Designing a minibinder for a bacterial ferritin-like diiron domain protein

Target sequence: MIELLNTALATEYVCTLRYYRHYFMAKGMLADAVKGEFLEHAQQEQAHAHRLAERIVQLGGEPDLNPDTLTKRSHAEYKEGSDLRDMVKENLIAERIAIDSYREMIDFIGDKDTTTKRILEDILAQEEEHADEFADLLEGWIGE

Starting binder: QFHFEITENLTDEEIEEIKEYIEYLAEKMRNGEEITDEEEEQYVQAHRAVRKREFAEMRKREQQ

Structure prediction before any mutation:
């Protein structure tokens, strides 16, 4: 259980840092609209990490916050992004990977810990919303 | 190079080939190279396969 939650925790921190990077580096014609999404998602991912860290402590575990192994523990990826459209694309890819990971975690937990399962289900729902938003942005993309 | 079907029954060799493909595409993206829509889908599916193997191994450990 604790190892699983520490993987989710690492995933959320990697996503937090990726969204903050993209928020600060966003440039181009659509930047103002898309920057808001990056910042909002960064803040949501950070809140997910907070919930997971608190749950780990409640279960008698220790949150793994060692930055040296963060990206190795994470199921989602950090990408710097080359331009605004590429950032949106990379975030959608990362969200799809995270969604698959959360679905596997929820299925693995089953009925063994309904409180932890509910936390992961709430996070999954927000990750699915993020993916839908980015897919819509790419579908309506003006320019290249 | 990549097959459509992802199963929990992949061999250790097949999983390593998938991990190598993941690394290949990740490096391509890191260098700012464009990937095709097909390559993007393969990337997500490759990650899914690795994940399913990871959780299959975890279930085995829990049954012991």

Every structure and outcome here is computed, with binding judged from a predicted interface and never measured.

What happens when the starting binder takes Glu54Tyr and Phe55His? On its second helix, Glu54 hydrogen-bonds to target His75, while Phe55 rests against target Leu4, His75, Glu104, Met105 and Phe108. The prediction is a large loss, with no reliable binding position. Polar histidine may suit this largely greasy patch poorly, though either edit could be responsible.

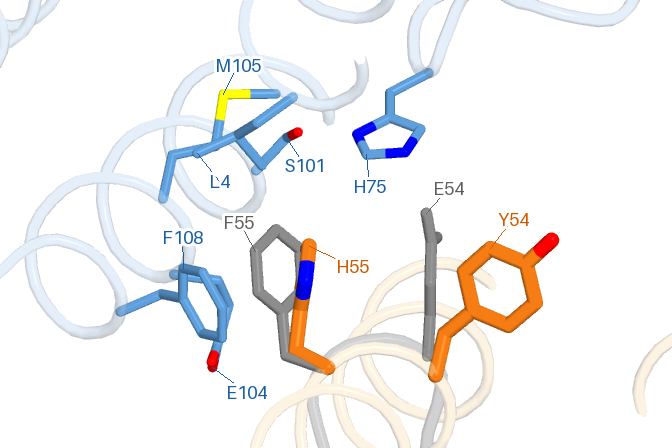
Phe55His and Glu54Tyr laid onto the earlier pose near target Leu4, His75, Met105 and Phe108, with old side chains gray, new ones orange and target residues blue. Here and below, any dashes link polar atoms that lie close in one sampled model; the text goes by what most predictions agree on, which may be fewer bonds.

How do His3Tyr and Glu16Lys compare? Binder His3, in a loop, and Glu16, on the first helix, have no lasting contact with the target. The prediction is essentially unchanged. Neither replacement engages the target either, and the starting design remains the current lead.

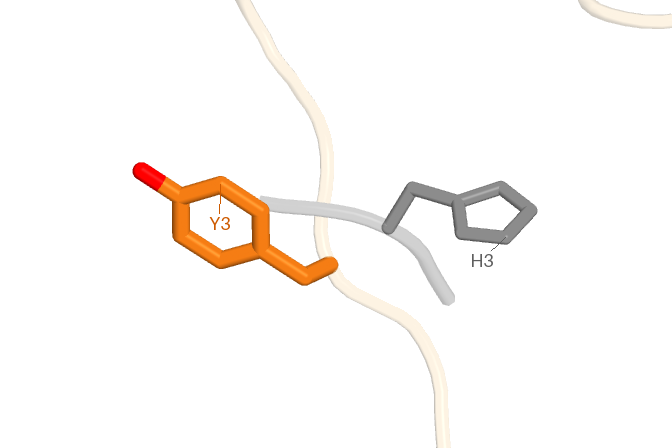
His3Tyr, with no target residue close enough to draw.

What about Glu16Ala, Arg48Leu, Arg51Ile and Glu57Asp together? Binder Glu16 and Glu57 lie off the interface. Mid-helix, Arg48 forms a salt bridge with target Asp100, and Arg51 hydrogen-bonds to target His75 while touching Ser101 and Glu104. This mutant comes out ahead in the prediction and becomes the current lead, with all four edits kept. Leu48 lies against target Asp100 and Glu104, and Ile51 against His75, Ser101 and Glu104. Binder Arg61 gains a salt bridge to target Glu3, while Arg59 loses one to Glu104. Compact nonpolar side chains may fit here better than flexible arginines, but this mutant cannot apportion the credit.

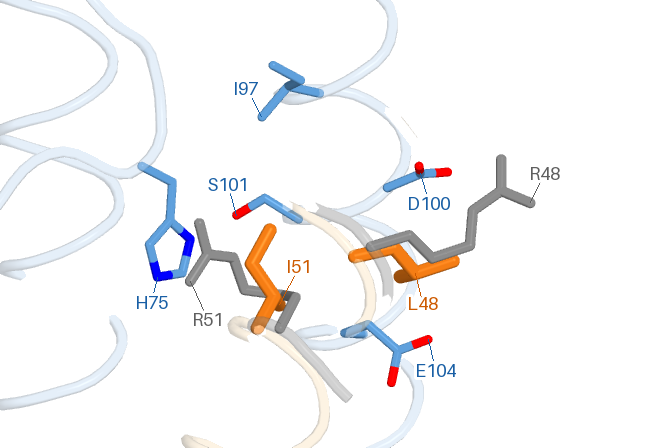
Arg51Ile and Arg48Leu beside target His75, Asp100, Ser101 and Glu104.

How does the current lead respond to Gly32Asn, Tyr43Arg, Ile51Met and Lys52Arg? Binder Gly32 is a loop residue without target contacts. Tyr43 hydrogen-bonds to target Glu77 and touches Ile93, Ile51 meets target His75, Ser101 and Glu104, and Lys52 pairs with that same Glu104. The edits are expected to hurt badly, and no dependable complex emerges. Losing the ring at 43 is one plausible cause among several.

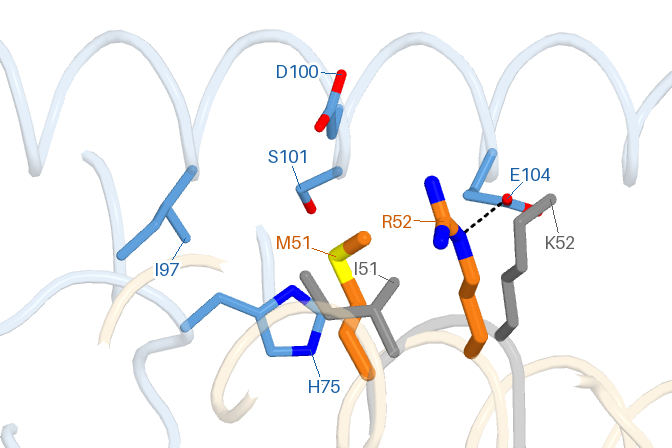
Ile51Met and Lys52Arg near target His75, Asp100, Ser101 and Glu104.

What follows from Ile51Val, Lys52Met, Phe55Tyr and Arg61Ile? Binder Ile51 and Phe55 flank target His75, while Lys52 and Arg61 form salt bridges with target Glu104 and Glu3. The mutant falls far behind in the prediction, and its placement is uncertain. It removes both charges, shortens residue 51 and brings a hydroxyl to the greasy patch, any of which could matter.

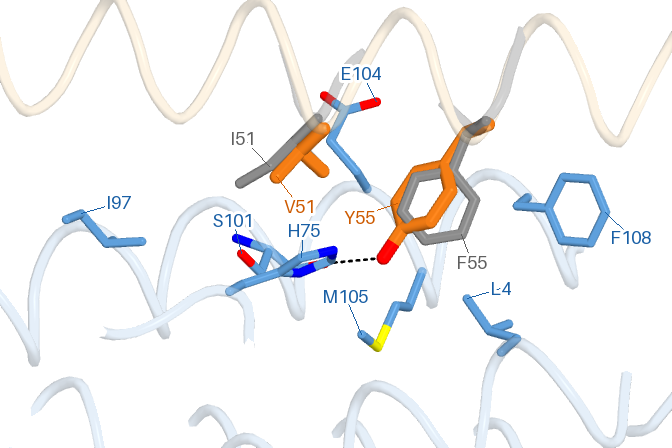
Phe55Tyr and Ile51Val near target Leu4, His75, Glu104, Met105 and Phe108.

Where do Glu40Trp, His47Thr, Met58Lys and Arg61Lys leave the design? Binder Glu40 pairs with target Lys89 and Arg96, and His47 leans on target Ile97. Farther along, Met58 touches target Glu3 and Phe108, and Arg61 pairs with Glu3. A large predicted loss results, without a trustworthy pose. Removing an acid from between two basic residues and placing a charge against Phe108 could both be costly.

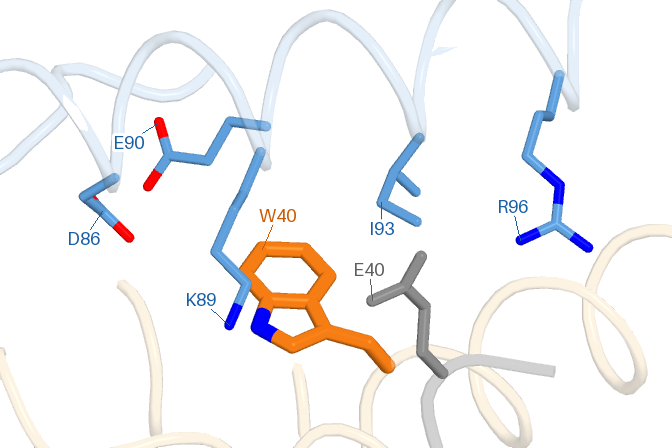
Glu40Trp near target Lys89, Ile93 and Arg96.

What is the effect of Ile6Ala and Leu10Asn? Both positions are in the binder's opening loop, and neither holds a steady contact with the target. The pair brings a predicted gain and is carried forward in the current lead. Ala6 and Asn10 make no steady contact either, so the contacts do not explain the result.

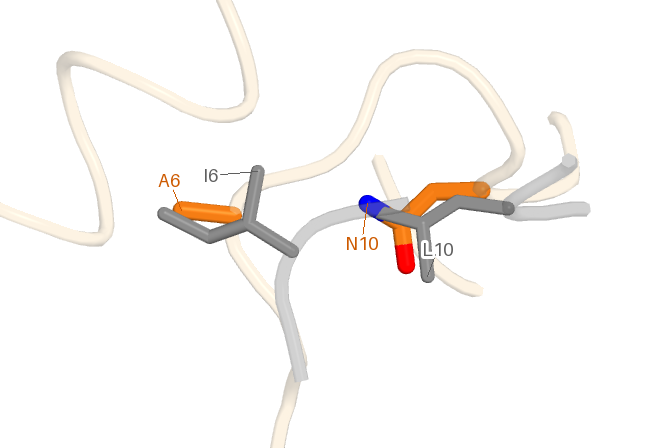
Ile6Ala and Leu10Asn, with no target residue close enough to draw.

How does a mutant with Glu40Asn, Glu41Tyr, Val44Ile and Glu54Arg fare? Binder Glu40 pairs with target Lys89 and Arg96, Glu41 also pairs with Arg96, and Val44 rests against it. Glu54 hydrogen-bonds to target His75. The mutant comes out far behind in the prediction, with no convincing docked arrangement. Leaving the target's basic patch without its acidic partners is a likely contributor.

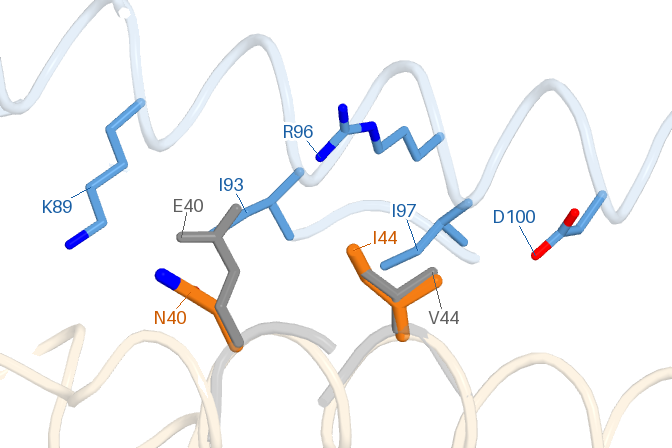
Glu40Asn and Val44Ile near target Lys89, Ile93 and Arg96.

What do Ala26Leu, Met29Gln, Ile51Leu and Arg59Leu do? On the binder's first helix, Ala26 and Met29 just graze target Lys79 and Ile93, respectively. Ile51 meets target His75, Ser101 and Glu104, and Arg59 lies on target Phe108. The predicted loss is large. Leu51 and Leu59 keep those contacts, Gln29 hydrogen-bonds to target Lys79 and Glu90, and Leu26 reaches target Glu77. However, binder Tyr43 and His47, which both hydrogen-bond to Glu77 in the current lead, let go of it. The larger residue 26 may be displacing them.

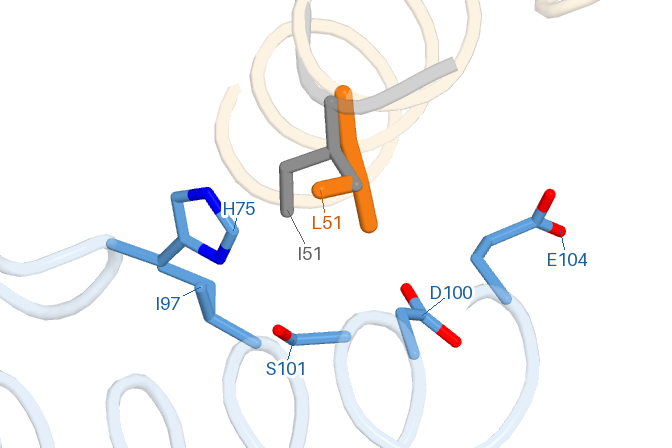
Ile51Leu beside target His75, Asp100, Ser101 and Glu104.

What changes with Glu40Gln and Leu48Tyr? Binder Glu40 has salt bridges to target Lys89 and Arg96, and Leu48 covers target Asp100 and Glu104. These edits are expected to hurt. Gln40 still touches target Lys89 and Ile93 but has no charge to pair, and binder His47 loses its hydrogen bond to target Glu77. Tyr48 adds one to target Glu104, which apparently does not make up the difference.

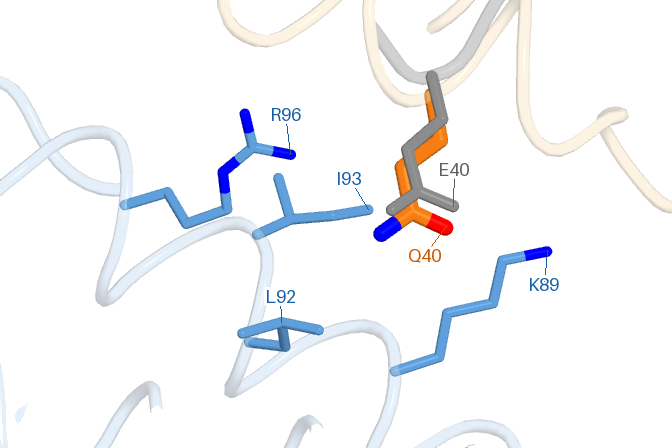
Glu40Gln near target Lys89, Ile93 and Arg96.

How do Thr36Ser and Gln63Ala affect the design? Binder Thr36 sits in the loop between the helices and Gln63 near the chain's end, neither in steady contact with the target. The mutant is about level in the prediction. The new residues also stay off the interface, and neither is kept.

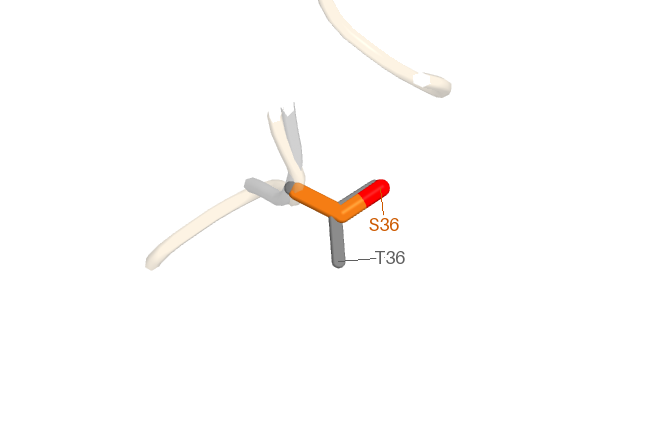
Thr36Ser, with no target residue close enough to draw.

What comes of Ala26Arg with Leu48Met? Binder Ala26 only brushes target Lys79, while Leu48 rests on target Asp100 and Glu104. The prediction puts this mutant far behind. Met48 keeps the same partners, and Arg26 forms a salt bridge with target Glu77, but binder His47 loses its hydrogen bond there. Competition for Glu77 is a possible reason, though the methionine may share the blame.

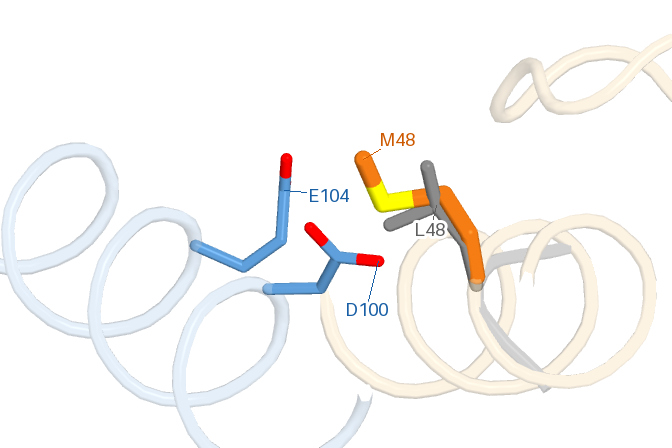
Leu48Met beside target Asp100 and Glu104.

What if the edits are Ala26Asp, Glu54Lys, Arg59Lys and Arg61Tyr? Binder Ala26 skims target Lys79, Glu54 bonds to target His75, Arg59 touches target Phe108, and Arg61 pairs with target Glu3. Together they give a large predicted loss. Asp26 pairs with Lys79 but sits near the like charge of target Glu77, which loses its hydrogen bonds to binder Tyr43 and His47. Lys59 stays on Phe108, Lys54 hardly reaches the target, and Tyr61 disengages. The damage is probably spread over several sites.

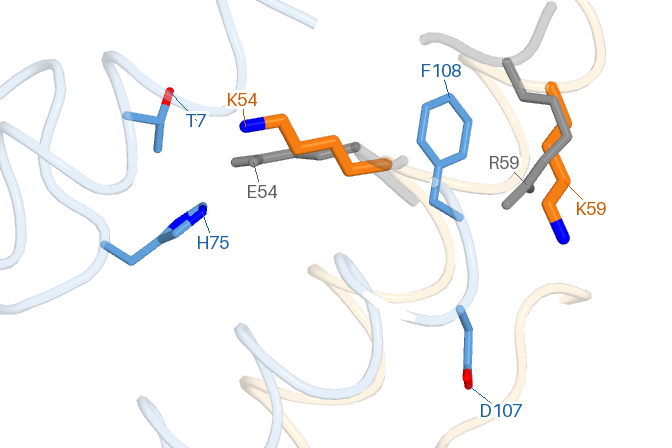
Glu54Lys and Arg59Lys near target Thr7, His75, Asp107 and Phe108.

How does the pairing of Glu40Lys and Ile51Arg perform? Binder Glu40 bridges target Lys89 and Arg96, and Ile51 contacts target His75, Ser101 and Glu104. It is expected to hurt a great deal. Lys40 has no steady contact, plausibly because the basic patch repels it, and Arg51 touches only His75. Binder His47 and Glu62 also lose their links to target Glu77 and Lys112, suggesting a disturbance along the helix.

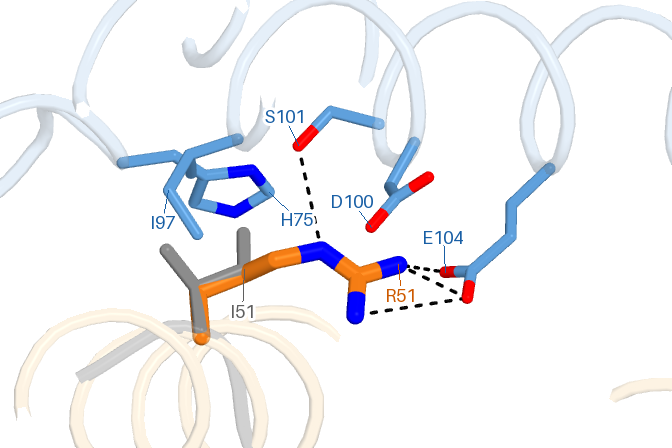
Ile51Arg near target His75, Ser101 and Glu104, with the old binder laid onto the new pose.

What do Arg59Leu and Arg61Tyr do on their own? Near the binder's end, Arg59 lies against target Phe108 and Arg61 forms a salt bridge with target Glu3. The result is a predicted loss. Leu59 still meets Phe108, whereas Tyr61 finds no steady partner. The missing bridge is the most visible explanation, though reduced positive charge near the target's acids may also count.

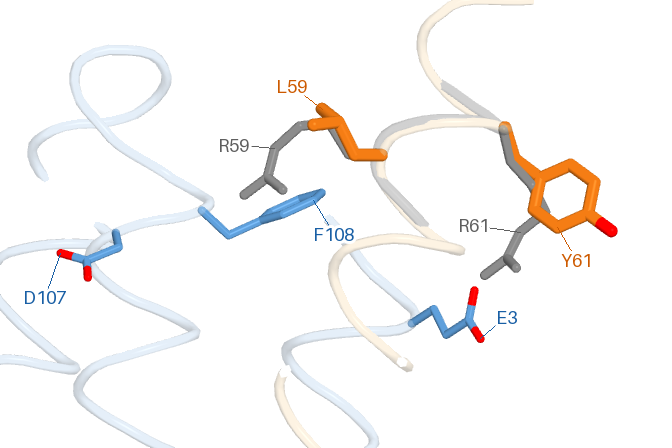
Arg59Leu and Arg61Tyr near target Glu3, Asp107 and Phe108.

How do Ala26Tyr, Val44Glu, His47Leu and Arg59Leu work out? Binder Ala26 lightly touches target Lys79, Val44 rests on target Arg96, His47 bonds to target Glu77 and touches Ile97, and Arg59 meets target Phe108. This mutant lands far behind in the prediction, with no credible pose. Leucine cannot replace histidine's hydrogen bond, and tyrosine may crowd the same area, but the causes cannot be separated.

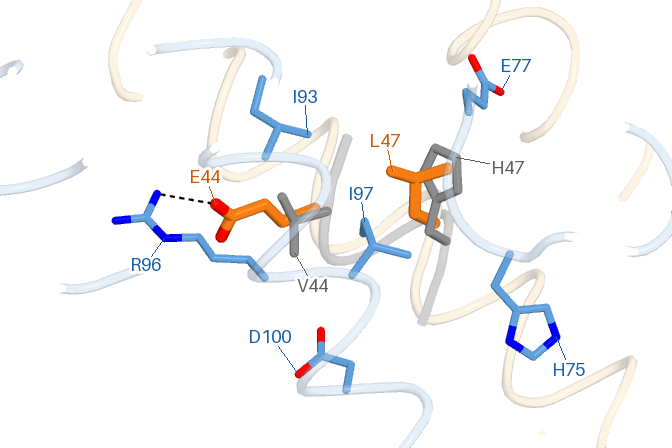
Val44Glu and His47Leu near target Glu77, Arg96, Ile97 and Asp100.

What happens when Leu48Arg and Ile51Arg restore the original arginines? Binder Leu48 covers target Asp100 and Glu104, and Ile51 meets target His75, Ser101 and Glu104. The mutant comes out behind in the prediction. Arg48 regains its salt bridge to Asp100 and Arg51 hydrogen-bonds to His75 and Ser101, yet neither lies against Glu104. Binder His47 also loses its bond to target Glu77, and Phe55 slips off target Leu4. This supports the nonpolar pair as a contributor to the earlier gain, perhaps through a closer fit, without separating the two.

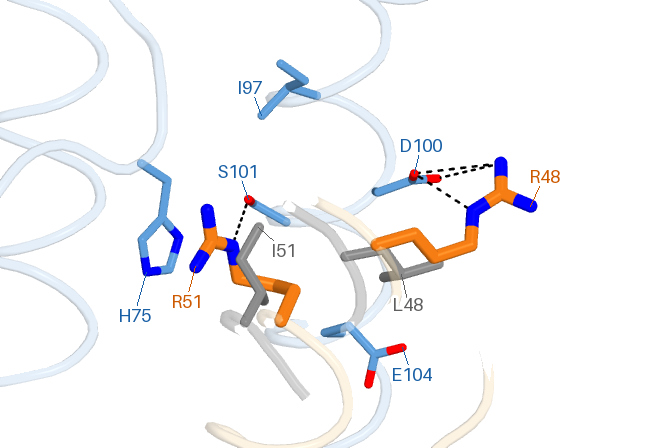
Ile51Arg and Leu48Arg beside target His75, Asp100, Ser101 and Glu104.

What is the outcome of Glu41Lys and Glu54Asn? Binder Glu41 forms a salt bridge with target Arg96, and Glu54 hydrogen-bonds to target His75. A predicted loss follows. Asn54 keeps the hydrogen bond, while Lys41 loses hold of the target, so the charge reversal beside Arg96 is the likelier cause.

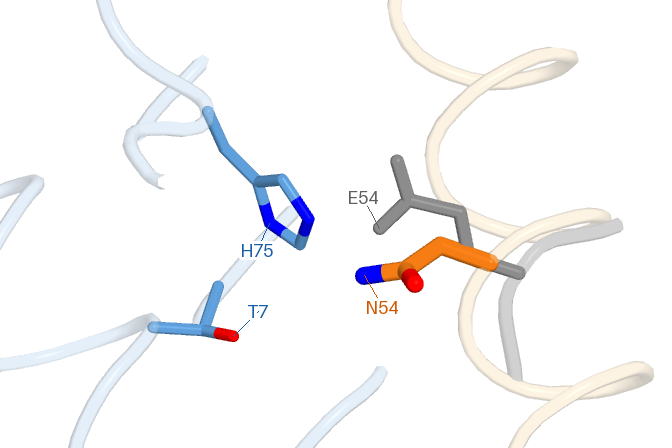
Glu54Asn near target Thr7 and His75.

The best design overall carries Ile6Ala, Leu10Asn, Glu16Ala, Arg48Leu, Arg51Ile and Glu57Asp. It comes out far ahead of the start in the prediction, with a confidently modelled interface.

Final binder: QFHFEATENNTDEEIAEIKEYIEYLAEKMRNGEEITDEEEEQYVQAHLAVIKREFADMRKREQQ

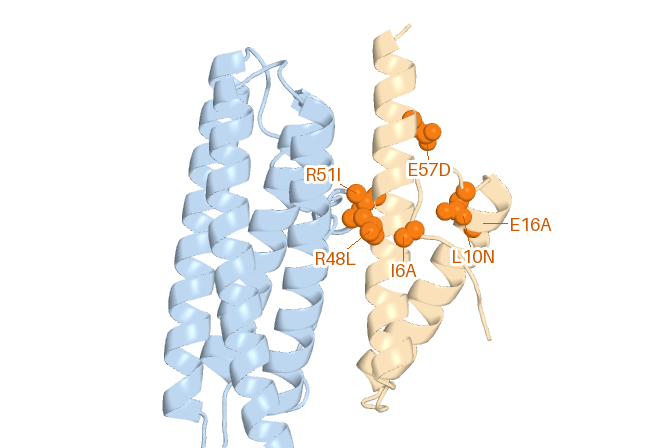
The whole final complex, with the target pale blue, the binder pale orange and side chains that differ from the start as orange spheres.

For this target, the predictions favor one long binder helix with a mostly nonpolar middle and matched charges toward its ends. Because edits came in groups, each single-position preference is an inference. At one end, acidic binder Glu40 and Glu41 suit target Lys89 and Arg96, with compact Val44 alongside. Binder Tyr43 and His47 offer rings that lie on target Ile93 and Ile97 and hydrogen-bond to Glu77.

In the middle, the predictions favor binder Leu48 and Ile51 over arginines, even against target Asp100 and Glu104. Binder Lys52 supplies the charge for Glu104, and Glu54 a hydrogen bond to target His75. Binder Phe55 and Met58 provide hydrophobic cover for the patch around target Leu4 and Phe108, with Arg59 also resting on Phe108. At the far end, basic binder Arg61 and acidic Glu62 complement target Glu3 and Lys112.

The predictions argue against removing or reversing the binder's charges at 40 and 41, making 55 more polar, enlarging Ala26, or giving up the salt bridge at 61. A new contact is a poor bargain in these models when it comes at the cost of the existing hydrogen bonds to target Glu77.